The target was the transcription regulator PadR N-terminal domain-containing protein from Virgisporangium aliadipatigenens.

Target sequence: MRRTTATMKVLTLLAKAGVEDRLWGRRICQLTNLGPGSVYPILERLEREGFVRGYRETEAPSGRPRRRYYELTRDGRLELAEAHATSVRATNGARRSTSFGWAP

Starting antibody Fv, with heavy (HC) and light (LC) chains each numbered sequentially: VH: QVQLQESGPGLVKPSETLSLTCAVSGYSISSLYALGWIRQPPGKGLEWIGSIYALENTSYNPSLKSRVTISVDTSKNQFSLKLSSVTAADTAVYYCAGETISEGTFSNWGQGTLVTVSS VL: QSVLTQPPSVSAAPGQKVTISCSGSSSNIGADEVSWYQQLPGTAPKKLIYDNSIRPSGIPDRFSGSKSGTSATLGITGLQTGDEADYYCGTLDSNMNNVFGGGTKLEIK

Structure prediction before any mutation:
């Protein structure tokens, strides 16, 4: 998976949503402060790679068409967890791990 | 249930910075999709000041953008408003508001606090 | 100045019904969904309707909302004296700015 800042913002937002707390493209743009020219290609790639699943709303309320909702798959959640662990290790200087070569 | 409560000085002098805090209880602010500030001059309508989405992405009313800062303190479960260079036109009731579900805007409001800008 | 136009006031007798209009443009109501807020005297606004027509939990079904094109309507039936309040529509415009109507004062006579 490509781990750009924009991609990580989208994945992190999708991980926040519960089952009854659905997200759609325009809302994702608003909440991430990313344009549709960035968000929709990210969603398309993540869906193709199996990290995100899109599905259509079954019944829309008055005055709008049905939305396409997006959610993380199990693979998407695992990929986000791995990306976060890698970022934390790189930020904290994982090579400085406590080596006890001079152990007591 | 989530509760929001504004606090800060009720009187601010012209040219100074209006500073307000919204305390959130009943929820972690990390669980909210958005946090925002709305104001209402006496006898007038509602005006959106700005919002912060996902605790990091700010959006401001273009007419106020040069004077507004919204920030978050997750350790205190609070977020704040700073409005610089105030004039009498900034006298209003200031509301904080939050969004507890992805499909709702301004689903929860504080009770509001009046800020008067006067010498 | 409000970009969404509402009548300044409406009035009706208890038990009757009223509608409150909210007129916008293709760049706001035409681009996003409408919420409605009730502000009782001396209180904070309370959400009545979101997503054009959806009532939050606890809002009685005598409050209704709809949207058509660039206009939205709040309907209130079975009017009660406790419904006397200011009512605001709100939406997100095409630039992601939140905008409100100027407000409508409902008087129960």
């Amino acid at each position: 998976m490509r781990r750009t800042t924009a991609t990580m913002k989208v994945l992190t937002l999708l991980a926040k949503a519960g089952v009854e707390d659905r997200l759609w493209g325009r809302r994702i743009c608003q909440l991430t402060n990313l344009g549709p020219g960035s968000v929709y290609p990210i969603l398309e790639r993540l869906e193709r790679e199996g990290f995100v699943r899109g599905y259509r709303e079954t019944e829309a309320p008055s005055g709008r068409p049905r939305r396409r909702y997006y959610e993380l798959t199990r693979d998407g959640r695992l990929e986000l967890a791995e990306a976060h662990a890698t970022s934390v290790r790189a930020t904290n200087g994982a090579r400085r791990s406590t080596s006890f070569g001079w152990a007591p | 249930q989530v509760q929001l409560q504004e606090s800060g000085p009720g009187l601010v002098k012209p040219s100074e910075t209006l500073s307000l805090t919204c305390a959130v209880s009943g929820y972690s602010i990390s669980s909210l999709y958005a946090l925002g500030w709305i104001r209402q001059p006496p006898g007038k309508g509602l005006e959106w000041i700005g919002s912060i989405y996902a605790l990091e992405n700010t959006s401001y009313n273009p007419s106020l953008k040069s004077r507004v800062t919204i920030s978050v303190d997750t350790s205190k479960n609070q977020f704040s408003l700073k409005l610089s260079s105030v004039t009498a036109a900034d006298t209003a009731v200031y509301y904080c508001a939050g969004e507890t579900i992805s499909e709702g805007t301004f689903s929860n409001w504080g009770q509001g606090t009046l800020v008067t800008v006067s010498s | 100045q409000s970009v969404l136009t509402q009548p300044p006031s409406v009035s009706a007798a208890p038990g009757q019904k009223v509608t409150i209009s909210c007129s916008g443009s293709s760049s706001n109501i035409g681009a996003d969904e409408v919420s409605w807020y009730q502000q009782l005297p001396g209180t904070a606004p309370k959400k009545l309707i979101y997503d054009n027509s959806i009532r939050p939990s606890g809002i009685p079904d005598r409050f209704s909302g709809s949207k058509s094109g660039t206009s939205a309507t709040l309907g209130i039936t079975g009017l009660q004296t406790g419904d006397e309040a200011d009512y605001y529509c709100g939406t997100l415009d095409s630039n992601m700015n939140n905008v409100f109507g100027g407000g409508t004062k409902l008087e129960i006579k």

All structures and binding outcomes described here were computed, not measured.

Round 1 introduced HC S102F + E103Y, which made the predicted interaction far weaker than that of the starting design, the first baseline. In CDR-H3, HC S102 had hydrogen-bonded to target D21, R22 and R27, while HC E103 formed a salt bridge with target R22 and lay against W24. The variant could not be placed reliably. Two aromatic rings may have crowded this polar patch, and both were discarded.

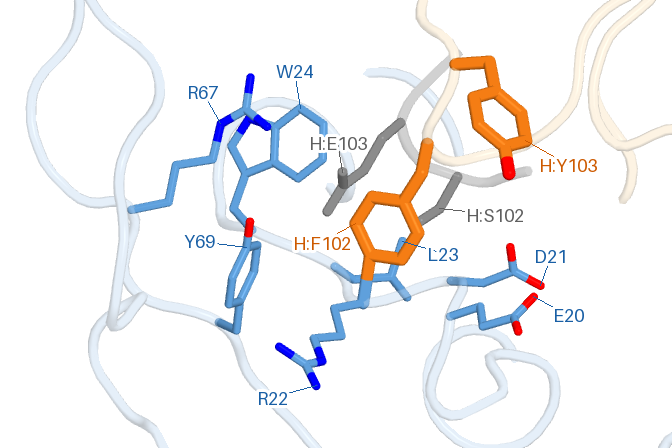
HC S102F + E103Y near target D21, R22 and W24, with old side chains gray, new ones orange and target residues blue. Throughout, dashed lines are the polar contacts of just the one model drawn; some don't hold up in repeat predictions, and the text doesn't count them.

Round 2 tested HC N57S + S102A, and predicted affinity was neither raised nor lowered. In CDR-H2, HC S57 kept contact with target N33 but gave up hydrogen bonds to K9, L31 and T32. HC A102 lost the bonds to target D21 and R22 but kept its backbone bond to R27. New CDR-H2 packing against target K9 and K16 perhaps compensated. The baseline stood.

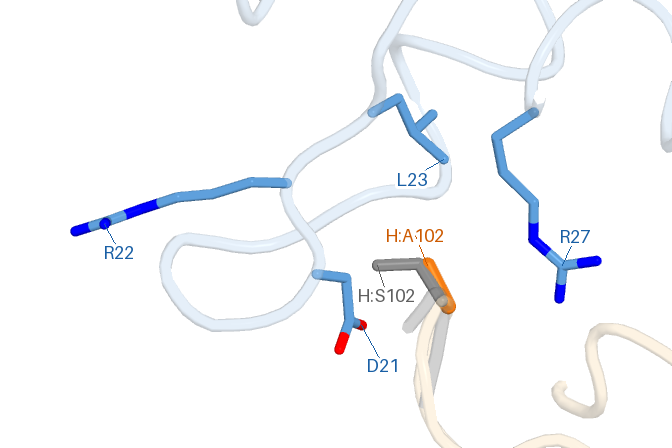
HC S102A beside target D21, R22, L23 and R27.

When HC T58F + LC D32Y + LC N52R were introduced in round 3, predicted binding was greatly weakened. HC T58 had only grazed target N33, but LC D32 in CDR-L1 had paired with target R26, and LC N52 in CDR-L2 had bonded to the backbone of target S62. Losing these polar contacts was a plausible cause, though no dependable structure emerged to check this. The set was dropped.

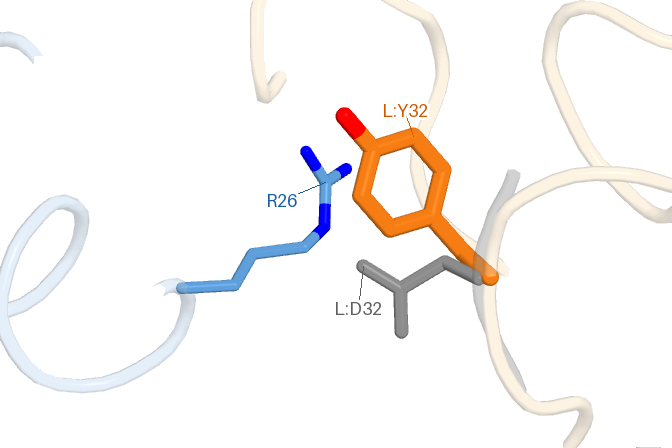
LC D32Y, overlaid on the baseline pose, beside target R26.

In round 4, HC S59N + LC M96F was an improvement for predicted binding. HC position 59 made no lasting contact before or after. In CDR-L3, the methionine had rested against target R26 and Q30, and the phenylalanine reached C29 as well. A broad ring covering more of this helix was the likelier source of the gain, although neither mutation was tested alone. The pair entered the baseline despite a few lost contacts, including the bond from HC N57 to target K9.

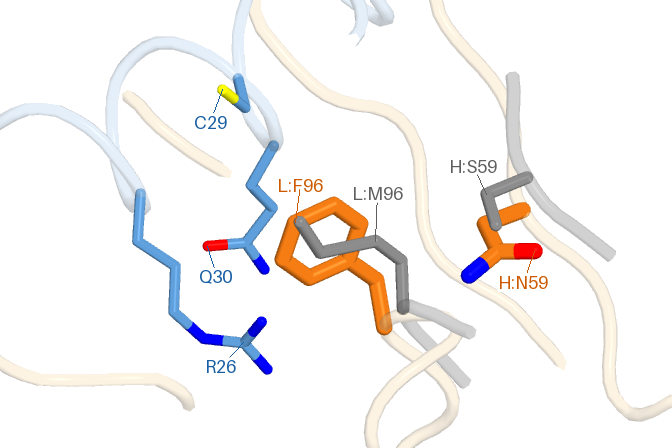
LC M96F + HC S59N, with target R26, C29 and Q30.

In round 5, HC Y53S + S102N + E103Q kept computed affinity about at baseline. In CDR-H2, HC S53 lost the tyrosine's contacts with target Q30 but bonded to the L31 backbone. HC N102 traded the serine's contacts for a bond to the target E20 backbone, and HC position 103, already marginal, made no steady contact. New heavy-chain packing against target W102 may have balanced the losses. None of the mutations was kept.

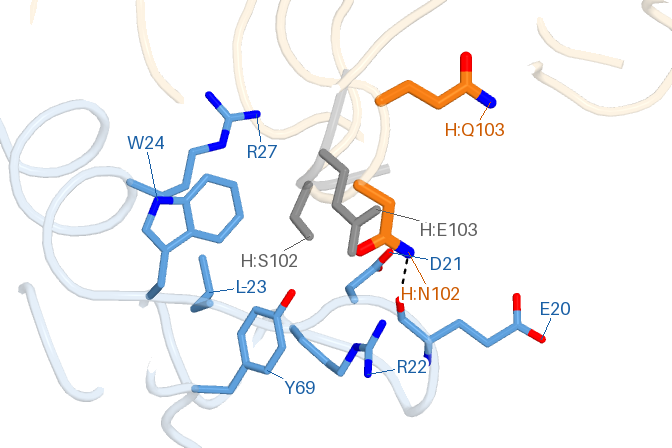
HC S102N + E103Q near target E20, D21, R22 and R27.

The round 6 variant, HC A54I, showed a gain in predicted affinity. This CDR-H2 alanine had scarcely reached target K16 and L31. Isoleucine packed against K16, and neighboring HC L55 settled onto target K9, K16 and T32. Lysine's long hydrocarbon stem offers a good surface for aliphatic side chains, and this packing apparently outweighed the hydrogen bonds lost to target K16 and Q30. The mutation was carried forward.

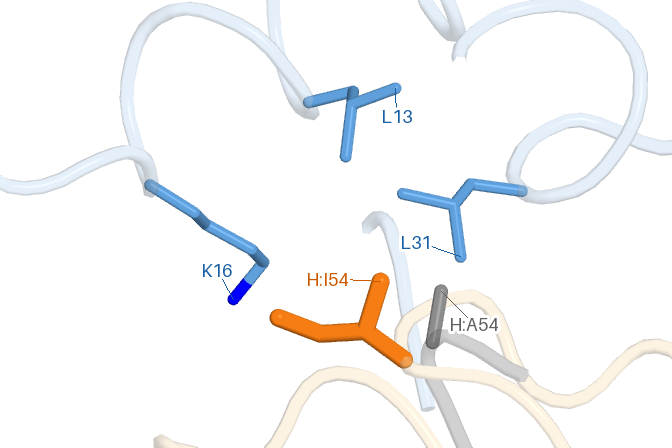
HC A54I among target L13, K16 and L31.

Relative to this baseline, HC N57Q in round 7 made the modelled interaction neither stronger nor weaker. The longer amide still touched target N33 but lost asparagine's bond to the Q30 backbone. Changes elsewhere seemed to cancel: target K16 exchanged contact with HC L55 for contacts with CDR-H1, HC I29 reached target W102, and LC E33 lost its salt bridge to target R67. Asparagine stayed.

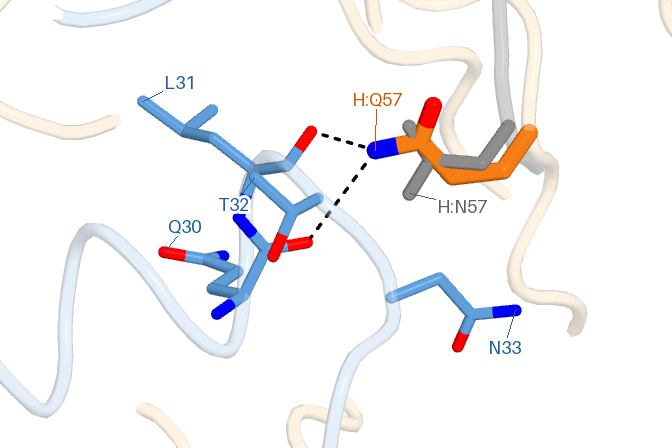
HC N57Q beside target Q30 and N33.

Round 8 combined HC S30R + N57R + I101F, and predicted affinity was lowered. In CDR-H1, HC R30 reached target W102 and P104, where serine had made no stable contact. HC R57 bonded to target N33 instead of Q30, and HC F101 lay against target D21 as isoleucine had. The salt bridge from LC E33 to target R67 broke, but that had been tolerated in round 7, so the contacts did not clearly explain the result. The baseline was retained.

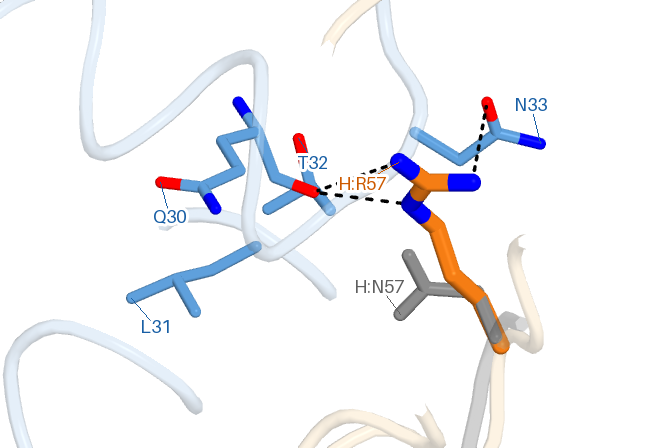
HC N57R with target Q30, L31, T32 and N33.

When round 9 introduced HC Y53H + LC D32Q + LC L92G, computed binding was sharply weakened. HC H53 touched target L31 but no longer Q30, and LC G92 lost the leucine's faint contacts with target R26 and Q30. LC Q32 offered target R26 a neutral hydrogen bond in place of a salt bridge, although LC E33 picked up that arginine. Thinner packing and the missing charge could both have contributed, and the set was rejected.

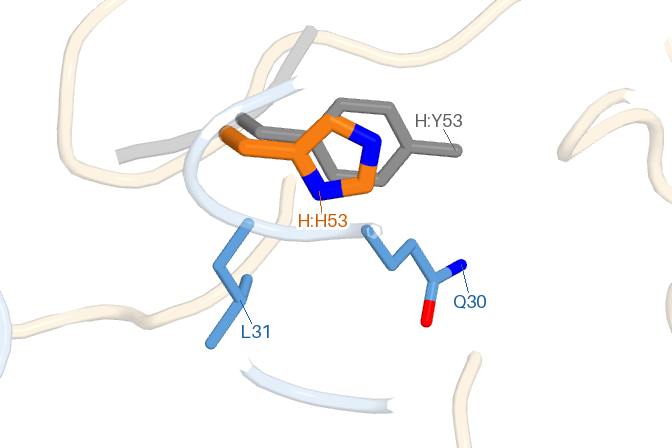
HC Y53H beside target Q30 and L31.

In round 10, LC N52D was a setback for predicted binding. Asparagine had packed against target S62 and bonded to its backbone, whereas aspartate only brushed S62 and R64. Neighboring LC S53 also lost its bond to target S62, and packing against target P61 and R64 loosened. Aspartate is similar in size but lacks the amide's hydrogen-bond donor, which this target loop probably needed. Asparagine was kept.

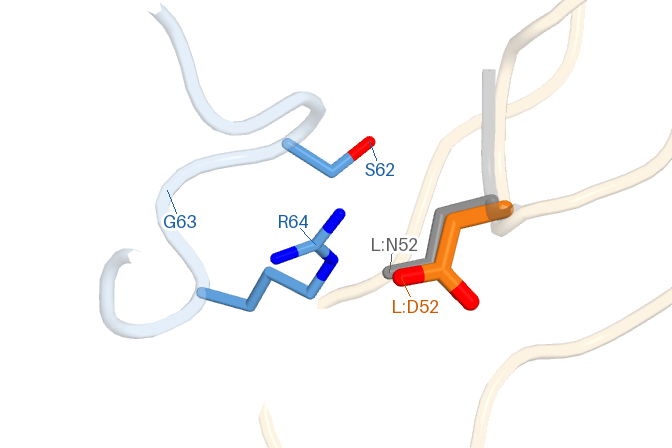
LC N52D near target S62, G63 and R64.

In round 11, HC N57F lowered predicted affinity far below baseline. The ring lay against target K9, T32 and N33, but the bond to the Q30 backbone disappeared, and HC L55 came away from target K9 and K16. Glutamine had lost the same bond without penalty, so a likelier explanation was that the rigid ring competed with HC L55 for space around target K9. The mutation was discarded.

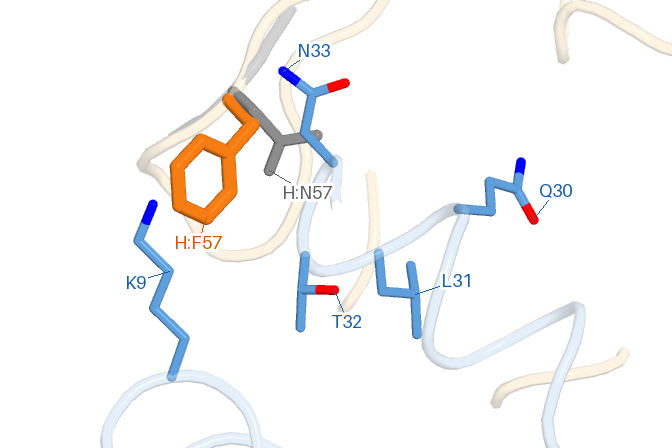
HC N57F among target K9, T32 and N33.

The round 12 variant, HC S30I + L55G, showed a large loss in computed affinity. HC I30 gained contacts with target K16 and W102. HC G55, however, gave up the leucine's packing against target K9, K16 and T32 for a backbone bond to G101, and the binder shifted on the target. Replacing a hydrophobic anchor with flexible glycine was the probable cause, though it was not isolated. Neither mutation was kept.

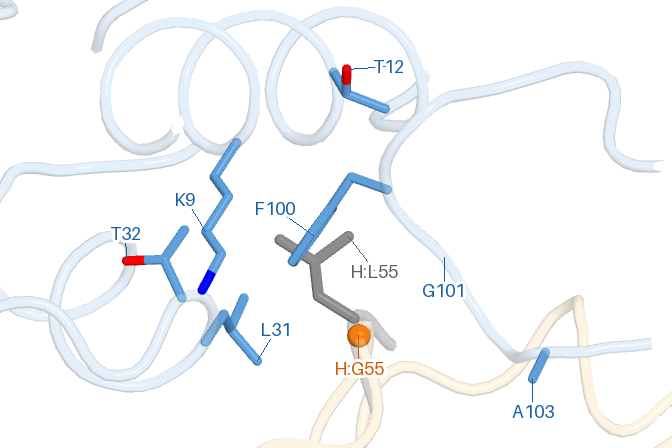
HC L55G with target K9, T32 and G101.

Relative to the baseline, HC L32F + HC Y53L + LC I54R in round 13 made the predicted interaction stronger. HC position 32 remained out of steady contact, and HC L53 covered target Q30 and L31 as tyrosine had. In CDR-L2, LC R54 preserved the packing against target P61 while adding a salt bridge to E57 and a bond to the E59 backbone. These additions plausibly outweighed repulsion from nearby target R64, although the gain could be assigned only to the whole set, which joined the baseline.

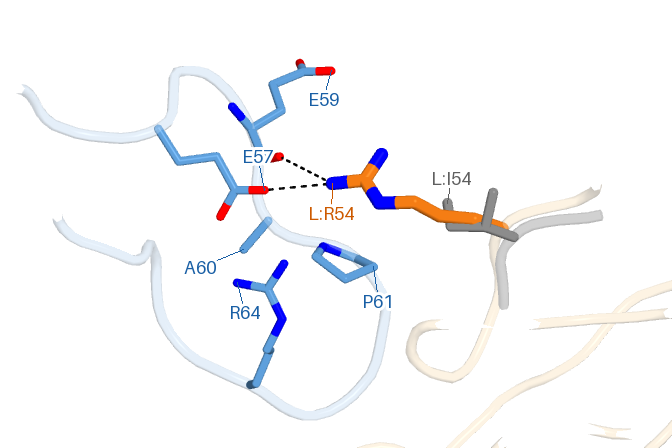
LC I54R among target E57, E59, P61 and R64.

Round 14 tested HC E99I + HC S102Q + LC S53T, and expected affinity was lowered. Target R27 lost both its salt bridge to HC E99 and its hydrogen bond to HC S102, while LC T53 failed to keep the serine's bond to the target S62 backbone. New contacts with target W102 apparently could not replace these polar links. The baseline was unchanged.

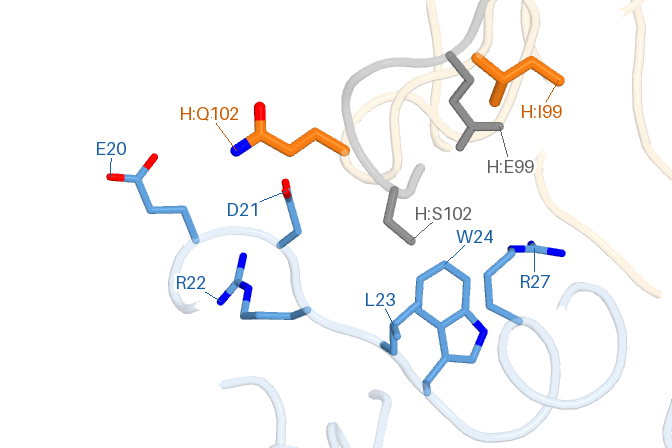
HC E99I + S102Q near target E20, D21 and R27.

When HC Y33T was introduced in round 15, predicted binding was weakened. This CDR-H1 tyrosine had spanned target A17, D21 and L31, hydrogen-bonding to D21 and the G18 backbone. Threonine kept L31 and bonded to target R27, but was presumably too short to bridge helix and loop. HC L53 and S102 also lost packing, and tyrosine was retained.

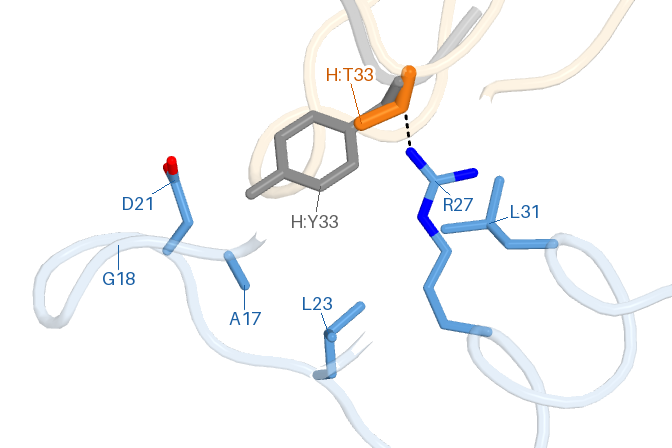
HC Y33T among target A17, G18, D21, R27 and L31.

The best design was therefore that of round 13, carrying HC L32F + Y53L + A54I + S59N and LC I54R + M96F. Its interface was confidently modelled, and it was predicted to bind far better than the starting antibody.

Final sequence: VH: QVQLQESGPGLVKPSETLSLTCAVSGYSISSFYALGWIRQPPGKGLEWIGSILILENTNYNPSLKSRVTISVDTSKNQFSLKLSSVTAADTAVYYCAGETISEGTFSNWGQGTLVTVSS VL: QSVLTQPPSVSAAPGQKVTISCSGSSSNIGADEVSWYQQLPGTAPKKLIYDNSRRPSGIPDRFSGSKSGTSATLGITGLQTGDEADYYCGTLDSNFNNVFGGGTKLEIK

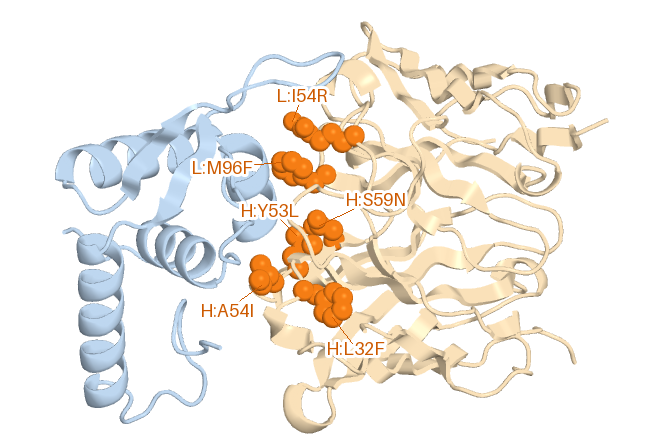
The final complex, with the target pale blue, the binder pale orange and the mutated side chains as orange spheres.

Overall, the predictions favored hydrophobic packing along the target's helices: aliphatic side chains at HC 54 and 55 against target K9, K16, L31 and T32, leucine or tyrosine at HC 53 over target Q30 and L31, and probably an aromatic ring at LC 96 across target R26, C29 and Q30. They also favored tyrosine at HC 33, long enough to reach target G18 and D21.

Around that packing, the preferred designs matched the target's charges. Acidic HC E99 faced target R27, LC D32 faced target R26, and LC E33 and D51 faced target R64 and R67, while basic LC R54 met target E57. Neutral hydrogen-bonding side chains at LC 52 and 53 held the target S62 backbone. The predictions argued against phenylalanine at HC 57, aspartate at LC 52 and threonine at HC 33. On the less direct evidence of combined mutations, they also disfavored glycine at HC 55, paired aromatics at HC 102 and 103, and removal of the acids facing target R26 and R27.